# Reading an antibody interface on toxin RelE3

The surface covered here is a patch of loops, strand and a short helical stretch on toxin RelE3, from an unclassified Methanothrix. The binder is an antibody Fv, with heavy (VH) and light (VL) variable domains. All structures and outcomes are computed, and no affinity has been measured.

The target, possibly one domain of the full protein: MVFTLELSRTAQKALNKLPANAVKRIWAHLEEIKNDPYRPRPLADIVPVEGSDITYRLRIGRLRVEYEVHENNDSIKISKIFRKKRSSDYR

The starting design: VH: QVQLQQSDAELVKPGASVKISCKASGYDFTDYAMHWAKQKPEQGLEWIGYINTLKGTAKYNEKFKGKATLTADKSSSTAYMQLNSLTSEDSAVYFCKRSAYFHWGQGTTLTVSS VL: DIQMTQSPASLSVSVGETVTITCRASENAYKWLAWYQQKQGKSPQLLVYAVSSLADGVPSRFSGSGSGTQYSLKINSLQSEDFGSYYCQHKDGRLLTFGGGTRLEIK

The predicted pose of the binder on its target:
Amino acid sequence: MVFTLELSRTAQKALNKLPANAVKRIWAHLEEIKNDPYRPRPLADIVPVEGSDITYRLRIGRLRVEYEVHENNDSIKISKIFRKKRSSDYR
Amino acid sequence: QVQLQQSDAELVKPGASVKISCKASGYDFTDYAMHWAKQKPEQGLEWIGYINTLKGTAKYNEKFKGKATLTADKSSSTAYMQLNSLTSEDSAVYFCKRSAYFHWGQGTTLTVSS
Amino acid sequence: DIQMTQSPASLSVSVGETVTITCRASENAYKWLAWYQQKQGKSPQLLVYAVSSLADGVPSRFSGSGSGTQYSLKINSLQSEDFGSYYCQHKDGRLLTFGGGTRLEIK
């Protein structure tokens, strides 16, 4: 089953602030999760978000994409996109 | 509070059918699939299947195809499981469970006795 | 369909001991492995999800681990309230598979 994707307003704004190459990488992986939102892939790990039955985090290097899998609607809602900070970013 | 309230215990004769209910409250019923599981006395849990509570479509463990029929009533926020052609092997506690992890009904005991 | 083989089937131990229960999957289960505790006459209660994440209110003496096809639930310093049955569960999208269970009894 192929899921439909939609972006929240917050996720769209975050995506618009990212460099073009990061956006391209994110979209490539999003096309993969449309086919199977649960299975990790090379260079793209997937973990459940604590406390939620339906929220997952896709990990692409330092990029993080949180999404909700609405199984009853066959849809995936991209809720957040952010970059994980390094310890060097806290100077 | 998420609650899943199942119907009362049933005592039935072999060959009959029974319909067990699972009434949901504390969330939007159509947002989550409803799963069902069987537990025979002093035995483990078996997954029966799930019902898509929005679309009304079900999927079954192959072992339970033809035995169990899953339905849902959106207006009453209630999922149902019908078990047909009952035998003593169907005597068990049956649970409804909301996907994915957290919420279970209290169980409904079915006793099939001649 | 993935098969889950849980061991041991039963275990008799004393309060204060450390117990490890294992669940072996017929194929890679990834992060979609949970553990439940069930007291007699009650519904299962979630202990661990996503292999190692403790559910709210679960004591830190419980821990989950594993990867690939091998997963474990460890209970350090058993308490009297820990006796009961334990089940692993795999989730493959909307499909669920339970392990056969482990009955943990007081010695």

Numbering runs sequentially along each chain rather than following an antibody scheme. Binder residues are marked VH or VL; all others belong to the target. Each variant is built on the running best and compared with it, and its changes carry forward only if it ranks higher.

## Variant 1

VH Asp31 in CDR-H1 grazes Asn72, and VL Lys91 in CDR-L3 forms a salt bridge with Glu71. What follows from VH Asp31→Leu and VL Lys91→Arg?

The pair is expected to reduce affinity. The leucine only brushes His70, Glu71 and Asn72. The arginine touches Tyr38 and hydrogen-bonds to Tyr56, but no longer pairs with Glu71. Although new contacts appear elsewhere, they may not repay that loss and a broken hydrogen bond between VL Tyr30 and Arg39.

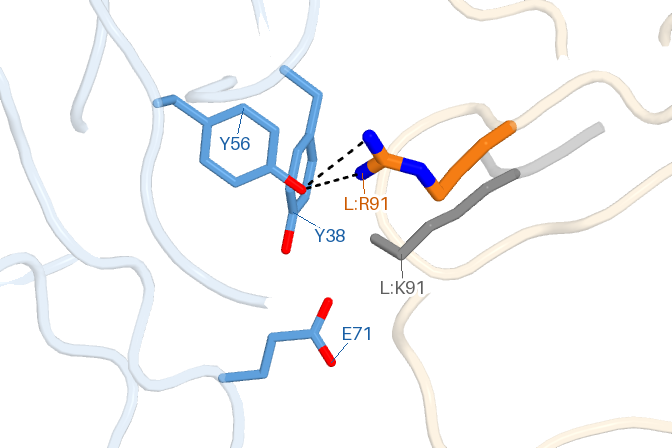
VL Lys91→Arg near Tyr38, Tyr56 and Glu71, with the old side chain gray, the new one orange and target residues blue. Throughout, dashed lines are the polar contacts of just the one model drawn; a bond that most other predictions lack is treated as absent in the text.

## Variant 2

In CDR-H1, VH Thr30 hydrogen-bonds through its backbone to Asn72, and VH Tyr32 rests against Ile54. How do VH Thr30→Ile and VH Tyr32→Trp fare?

This variant ranks lower. Both contacts survive, and the tryptophan adds a backbone hydrogen bond to Asn72. However, VL Tyr30 loses its hydrogen bond to Arg39 and VL Lys91 its bridge to Glu71, suggesting that the added bulk unsettles the fit elsewhere.

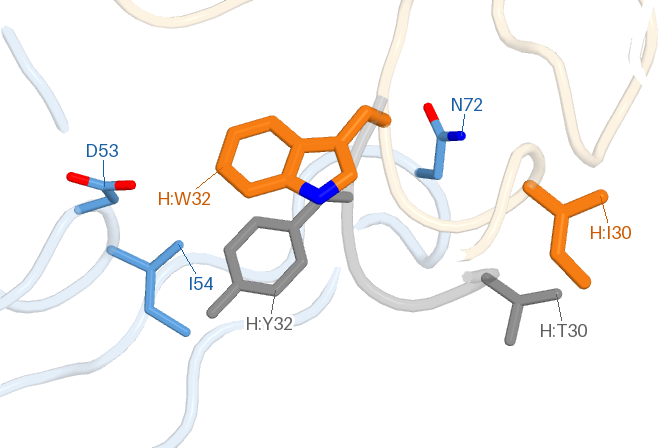
VH Tyr32→Trp and VH Thr30→Ile with Asp53, Ile54 and Asn72.

## Variant 3

In CDR-H2, VH Asn52 lies against Asn72 and hydrogen-bonds to its backbone, while VH Thr53 also hydrogen-bonds to Asn72. What do VH Asn52→Thr and VH Thr53→Ile do?

They are predicted to weaken binding sharply, and the binder cannot be placed reliably. Threonine is shorter than asparagine and isoleucine has no hydroxyl, so both bonds to Asn72 are plausibly at risk.

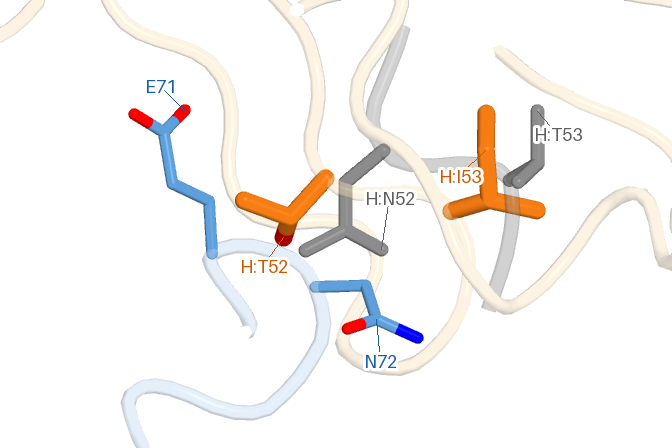
VH Asn52→Thr and VH Thr53→Ile beside Glu71 and Asn72.

## Variant 4

VH Phe102 in CDR-H3 touches Asp53. VL Tyr30 in CDR-L1 lies against Arg39 and Pro40, hydrogen-bonding to the arginine. What is the effect of VH Phe102→Val with VL Tyr30→Asp?

The variant is predicted to bind far worse, with no dependable model of the complex. Aspartate could in principle pair with Arg39, but both changes remove an aromatic ring, and the smaller side chains may leave gaps.

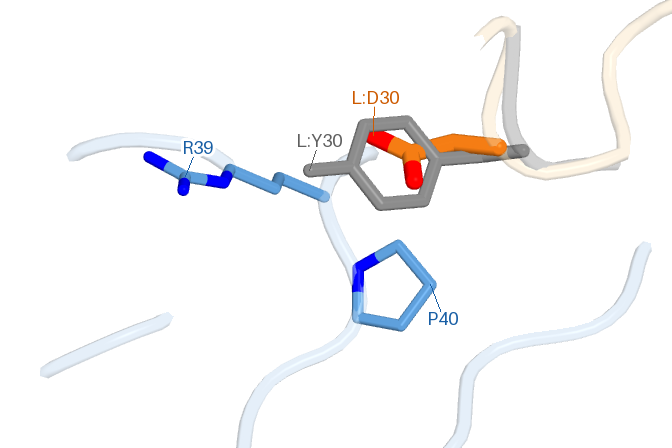
VL Tyr30→Asp near Arg39 and Pro40, with the variant laid onto the earlier design's pose.

## Variant 5

VH Thr53 hydrogen-bonds to Asn72, and VL Lys31 in CDR-L1 touches Val47. Where do VH Thr53→Pro and VL Lys31→Tyr leave the design?

It ranks lower, and its position on the target is uncertain. Like isoleucine earlier, proline removes the threonine's hydroxyl, though the tyrosine could also be responsible.

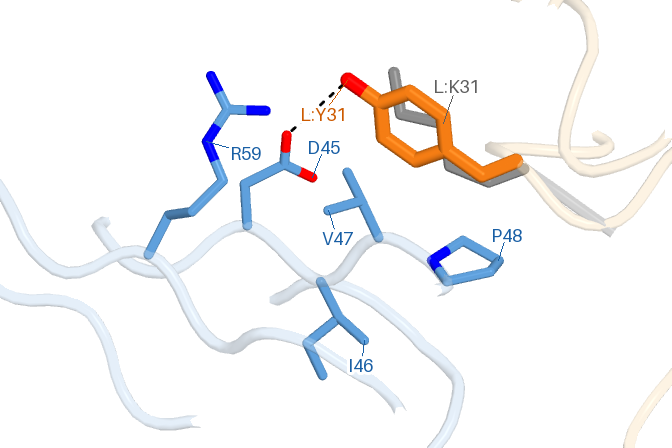
VL Lys31→Tyr with Asp45, Ile46, Val47, Pro48 and Arg59.

## Variant 6

VL Tyr30 contacts Arg39 and Pro40. VL Arg94 in CDR-L3 forms salt bridges with Glu71 and Asp74, and also lies along Glu71 and hydrogen-bonds to its backbone. What comes of VL Tyr30→Val and VL Arg94→His?

Together they are predicted to diminish binding, and no clear pose emerges. Histidine, shorter and mostly neutral, is unlikely to serve both acids, while valine lacks the tyrosine's ring and hydroxyl.

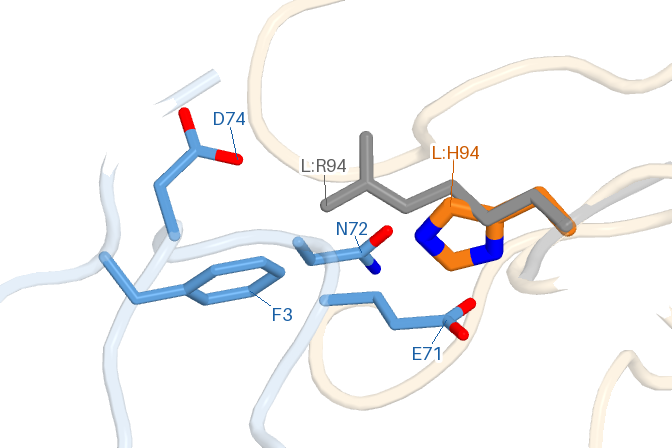
VL Arg94→His near Phe3, Glu71, Asn72 and Asp74, with the variant laid onto the earlier design's pose.

## Variant 7

VH Tyr32 rests against Ile54, and VH Lys55 in CDR-H2 pairs with Asp74. How does the design respond to VH Tyr32→Asp and VH Lys55→Arg?

A large reduction in affinity is expected, and the docking is unreliable. Arginine preserves the positive charge, whereas aspartate puts an acid by hydrophobic Ile54 and acidic Asp53. That makes aspartate the likelier cause, though neither change is tested alone.

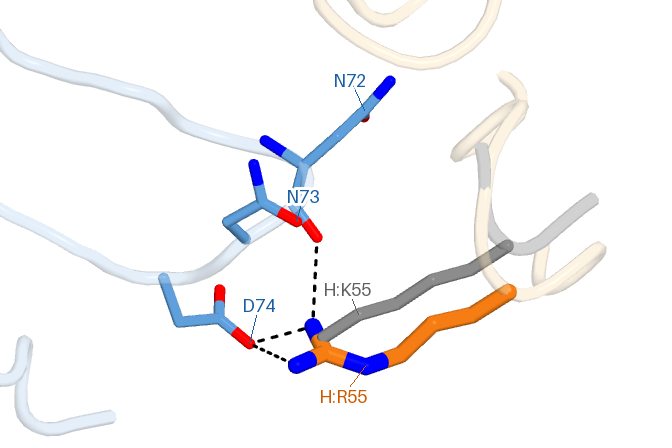
VH Lys55→Arg beside Asn72, Asn73 and Asp74.

## Variant 8

VH Phe102 touches Asp53. VL Trp32 in CDR-L1 contacts Tyr38, Ile46, Pro48 and Tyr56, and hydrogen-bonds to the Tyr38 backbone. What happens with VH Phe102→Arg and VL Trp32→Asn?

The pair is expected to enhance affinity, and this becomes the running best. The arginine forms a salt bridge with Asp53, which VH Arg98 also engages, while the asparagine touches only Tyr38. A charged partner probably suits the acid better than a ring does, but the credit cannot be divided between the changes.

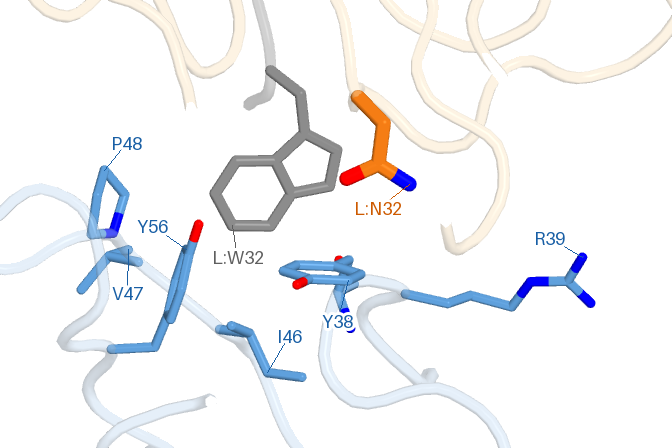
VL Trp32→Asn with Tyr38, Arg39, Ile46, Val47, Pro48 and Tyr56.

## Variant 9

VH Arg102 now pairs with Asp53, while VL Lys91 touches Tyr38 and pairs with Glu71. What do VH Arg102→Lys and VL Lys91→His bring?

The variant ranks far lower and has no trustworthy pose. Histidine probably gives up the bridge to Glu71. Lysine keeps its charge but may not reproduce arginine's reach and forked hydrogen bonding.

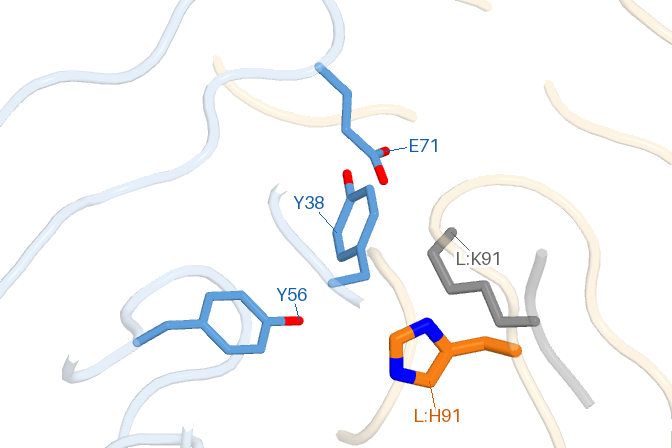
VL Lys91→His near Tyr38, Tyr56 and Glu71.

## Variant 10

VH Ser99 in CDR-H3 makes only glancing contact with Glu71, and VL Asn32 touches Tyr38. How do VH Ser99→Arg and VL Asn32→Tyr compare with the running best?

They are predicted to weaken binding. The arginine meets Tyr38 and hydrogen-bonds to Tyr56. The tyrosine hydrogen-bonds to the Tyr38 backbone and touches Tyr38, Pro40, Pro48 and Tyr56, and VL Tyr49 reaches Glu50. Yet VH Arg102 loses Asp53, VL Tyr30 its close fit against Arg39, and VL Ala50 its contact with Pro48. The gains seem to displace more useful contacts.

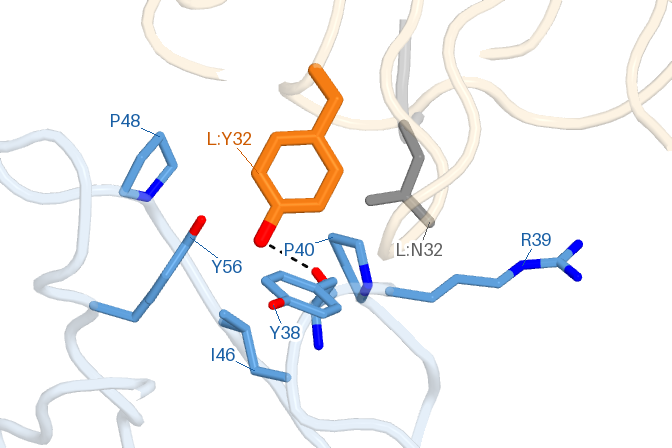
VL Asn32→Tyr with Tyr38, Arg39, Pro40, Ile46, Pro48 and Tyr56.

## Variant 11

With VH Ser99 still just skimming Glu71, what does VH Ser99→Arg do alone?

This variant is predicted to bind worse. The arginine again contacts Tyr38 and Tyr56 instead of pairing with Glu71. Meanwhile VH Arg102 loses its bridge to Asp53, VL Lys91 its bridge to Glu71, and VL Ala50 its contact with Pro48. A long cation here appears to disrupt existing charge pairs.

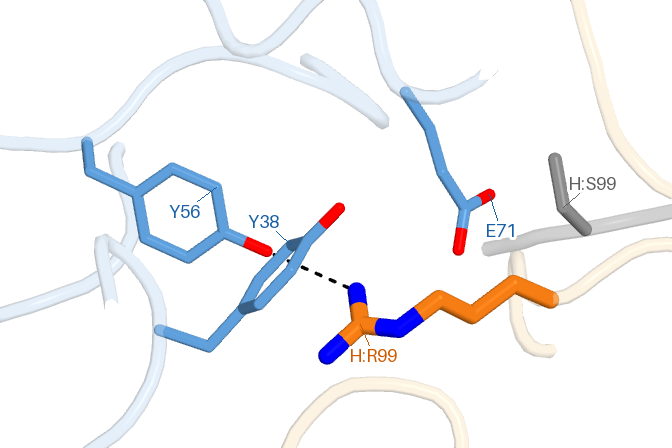
VH Ser99→Arg near Tyr38, Tyr56 and Glu71.

## Variant 12

VH Asn52 sits against Asn72 and hydrogen-bonds to its backbone. What results from VH Asn52→Asp, which keeps the shape but adds a charge?

It is predicted to diminish binding greatly. The binder adopts a different pose, in which the aspartate has no lasting target contact. The amide probably matters: aspartate cannot donate its hydrogen bond, and may also be repelled by Glu71 and Asp74.

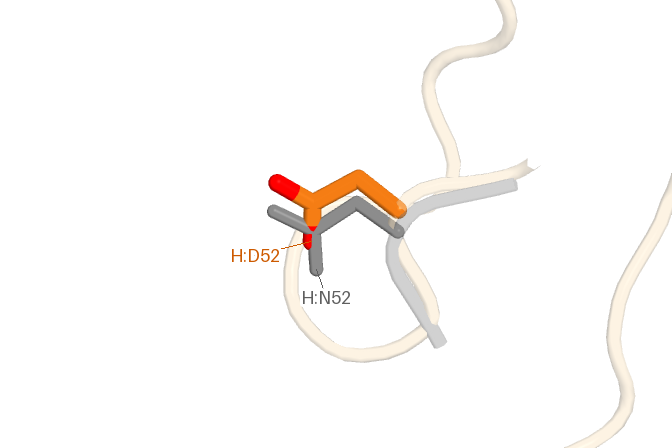
VH Asn52→Asp, with the old binder laid onto the new pose and no target residue close enough to draw.

## Variant 13

VL Ser53 in CDR-L2 makes no consistent contact with the target. What is the outcome of VL Ser53→Tyr?

This change is predicted to boost binding substantially and joins the running best. The tyrosine reaches Pro48. Aromatic rings stack well against proline, and this one probably covers surface that serine was too short to reach.

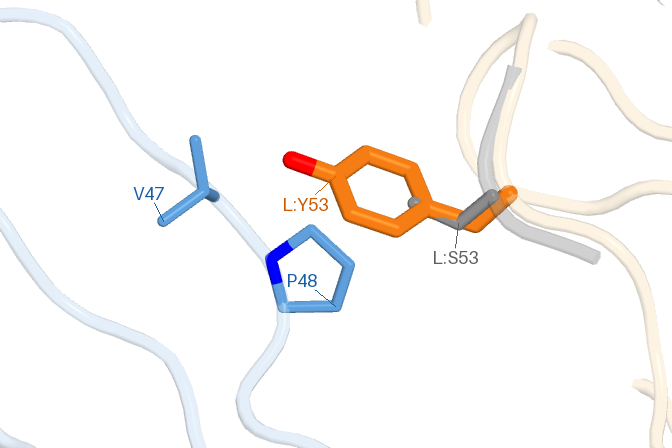
VL Ser53→Tyr beside Val47 and Pro48.

## Variant 14

VH Asn52 hydrogen-bonds to the Asn72 backbone, and VL Tyr53 lies against Pro48. How do VH Asn52→Leu and VL Tyr53→Ile turn out?

The result ranks far lower, with no well-defined placement. Leucine's side chain cannot hydrogen-bond, and isoleucine offers proline no flat ring. Either could explain the drop, and every replacement tried at VH 52 removes the amide.

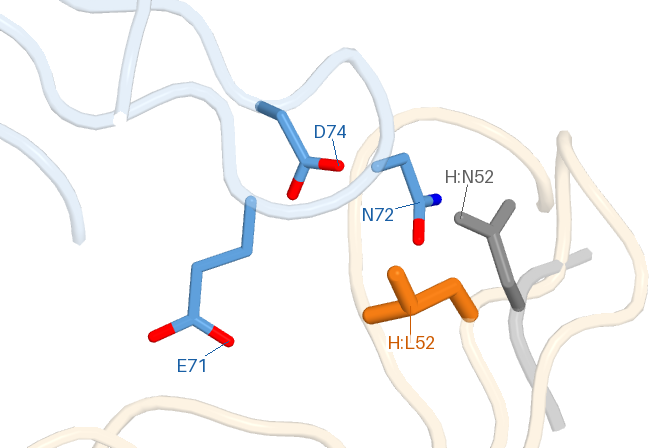
VH Asn52→Leu near Glu71, Asn72 and Asp74.

## Variant 15

VH Arg102 lies against Asp53 and forms a salt bridge with it, while VL Tyr30 touches Pro40 and hydrogen-bonds to Arg39. What follows from VH Arg102→His and VL Tyr30→Asp?

Binding is predicted to weaken markedly, and the modelled complex is doubtful. Histidine is probably a poor charge partner for Asp53, and aspartate again removes the ring beside Arg39. Their separate effects are unknown.

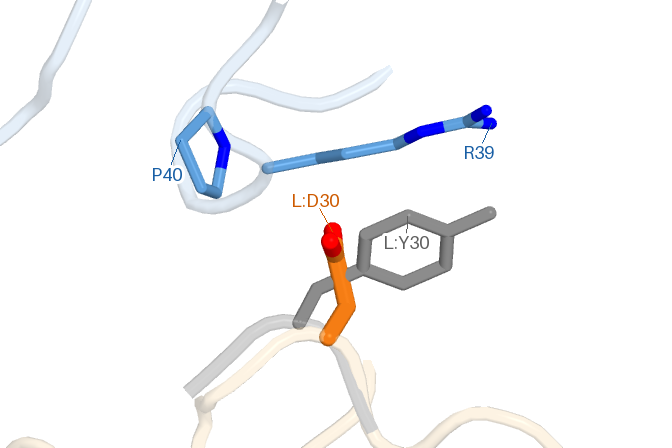
VL Tyr30→Asp beside Arg39 and Pro40, with the variant laid onto the earlier design's pose.

## Variant 16

VH Tyr101 in CDR-H3 has no persistent target contact at this stage, and VL Ala50 in CDR-L2 touches Pro48. What do VH Tyr101→Phe and VL Ala50→Phe do?

The variant is predicted to bind better, so both changes enter the running best. VL Phe50 spans Pro40, Val47 and Pro48, while VH Phe101 remains out of steady contact. Covering that hydrophobic patch is the likely benefit, although an indirect contribution from VH Phe101 is possible.

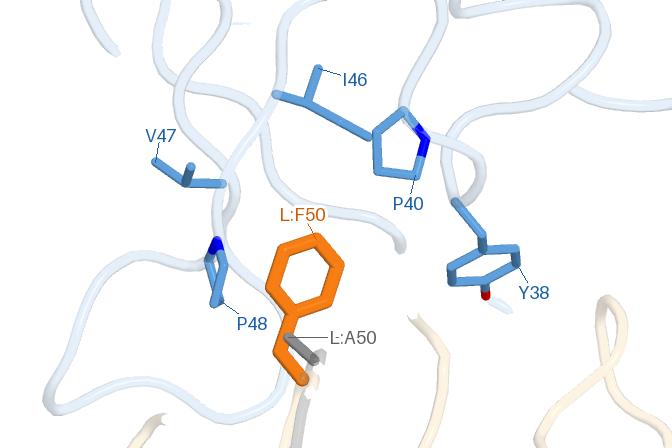
VL Ala50→Phe with Tyr38, Pro40, Ile46, Val47 and Pro48.

## Variant 17

VL Asn32 now touches Tyr38 and hydrogen-bonds to its backbone, and VL Tyr53 contacts Pro48 and Glu50. What happens when VL Asn32→Trp and VL Tyr53→Ser restore the starting residues?

The pair is expected to reduce affinity steeply. Tryptophan keeps the Tyr38 interactions and adds Tyr56, but serine scarcely reaches Pro48. Given variant 13, losing the tyrosine probably explains much of the decline; the tryptophan's own effect is unresolved.

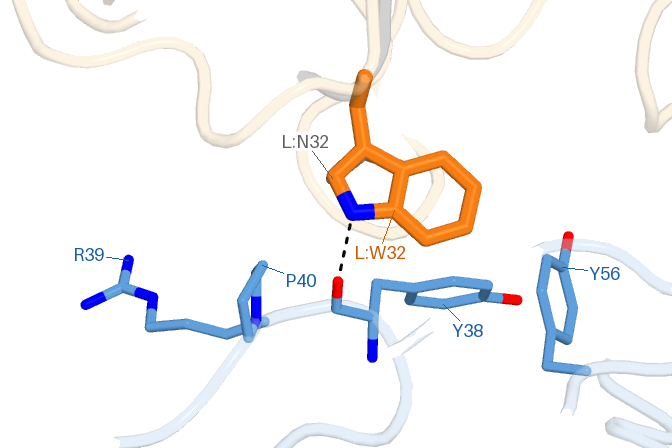
VL Asn32→Trp with Tyr38, Arg39, Pro40 and Tyr56.

## The best design

Variant 16 is the overall best, ranking far higher than the start with a confidently predicted interface. It carries VH Tyr101→Phe, VH Phe102→Arg, VL Trp32→Asn, VL Ala50→Phe and VL Ser53→Tyr.

Its sequence: VH: QVQLQQSDAELVKPGASVKISCKASGYDFTDYAMHWAKQKPEQGLEWIGYINTLKGTAKYNEKFKGKATLTADKSSSTAYMQLNSLTSEDSAVYFCKRSAFRHWGQGTTLTVSS VL: DIQMTQSPASLSVSVGETVTITCRASENAYKNLAWYQQKQGKSPQLLVYFVSYLADGVPSRFSGSGSGTQYSLKINSLQSEDFGSYYCQHKDGRLLTFGGGTRLEIK

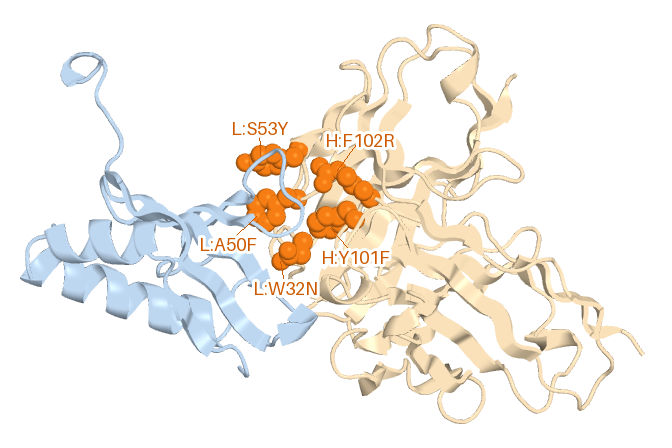
The whole final complex, with the target pale blue, the binder pale orange and side chains that differ from the start as orange spheres.

## What this target wants

The predictions favor aromatic cover around Pro48. VL Tyr53 is the only gain shown by a single change, and VL Phe50 extends that cover to Pro40 and Val47. Nearby, the favored design keeps VL Tyr30 against Arg39, which also pairs with VL Asp92, and a compact VL Asn32 at Tyr38.

They also favor cations at the target's acids: VH Arg98 and VH Arg102 at Asp53, VL Lys91 at Glu71, and VH Lys55 and VL Arg94 at Asp74. Asn72 is best served by neutral hydrogen-bonding partners, above all VH Asn52, supported by VH Thr53 and the VH Thr30 backbone. VH Tyr32 covers Ile54.

The clearest things to avoid are aspartate at VH 52 and arginine at VH 99, each unfavorable on its own. Paired changes also caution against histidine in place of the salt-bridging cations, and against removing the tyrosines at VL 30 and VL 53. Extra contacts tend to rank lower when they cost an established salt bridge.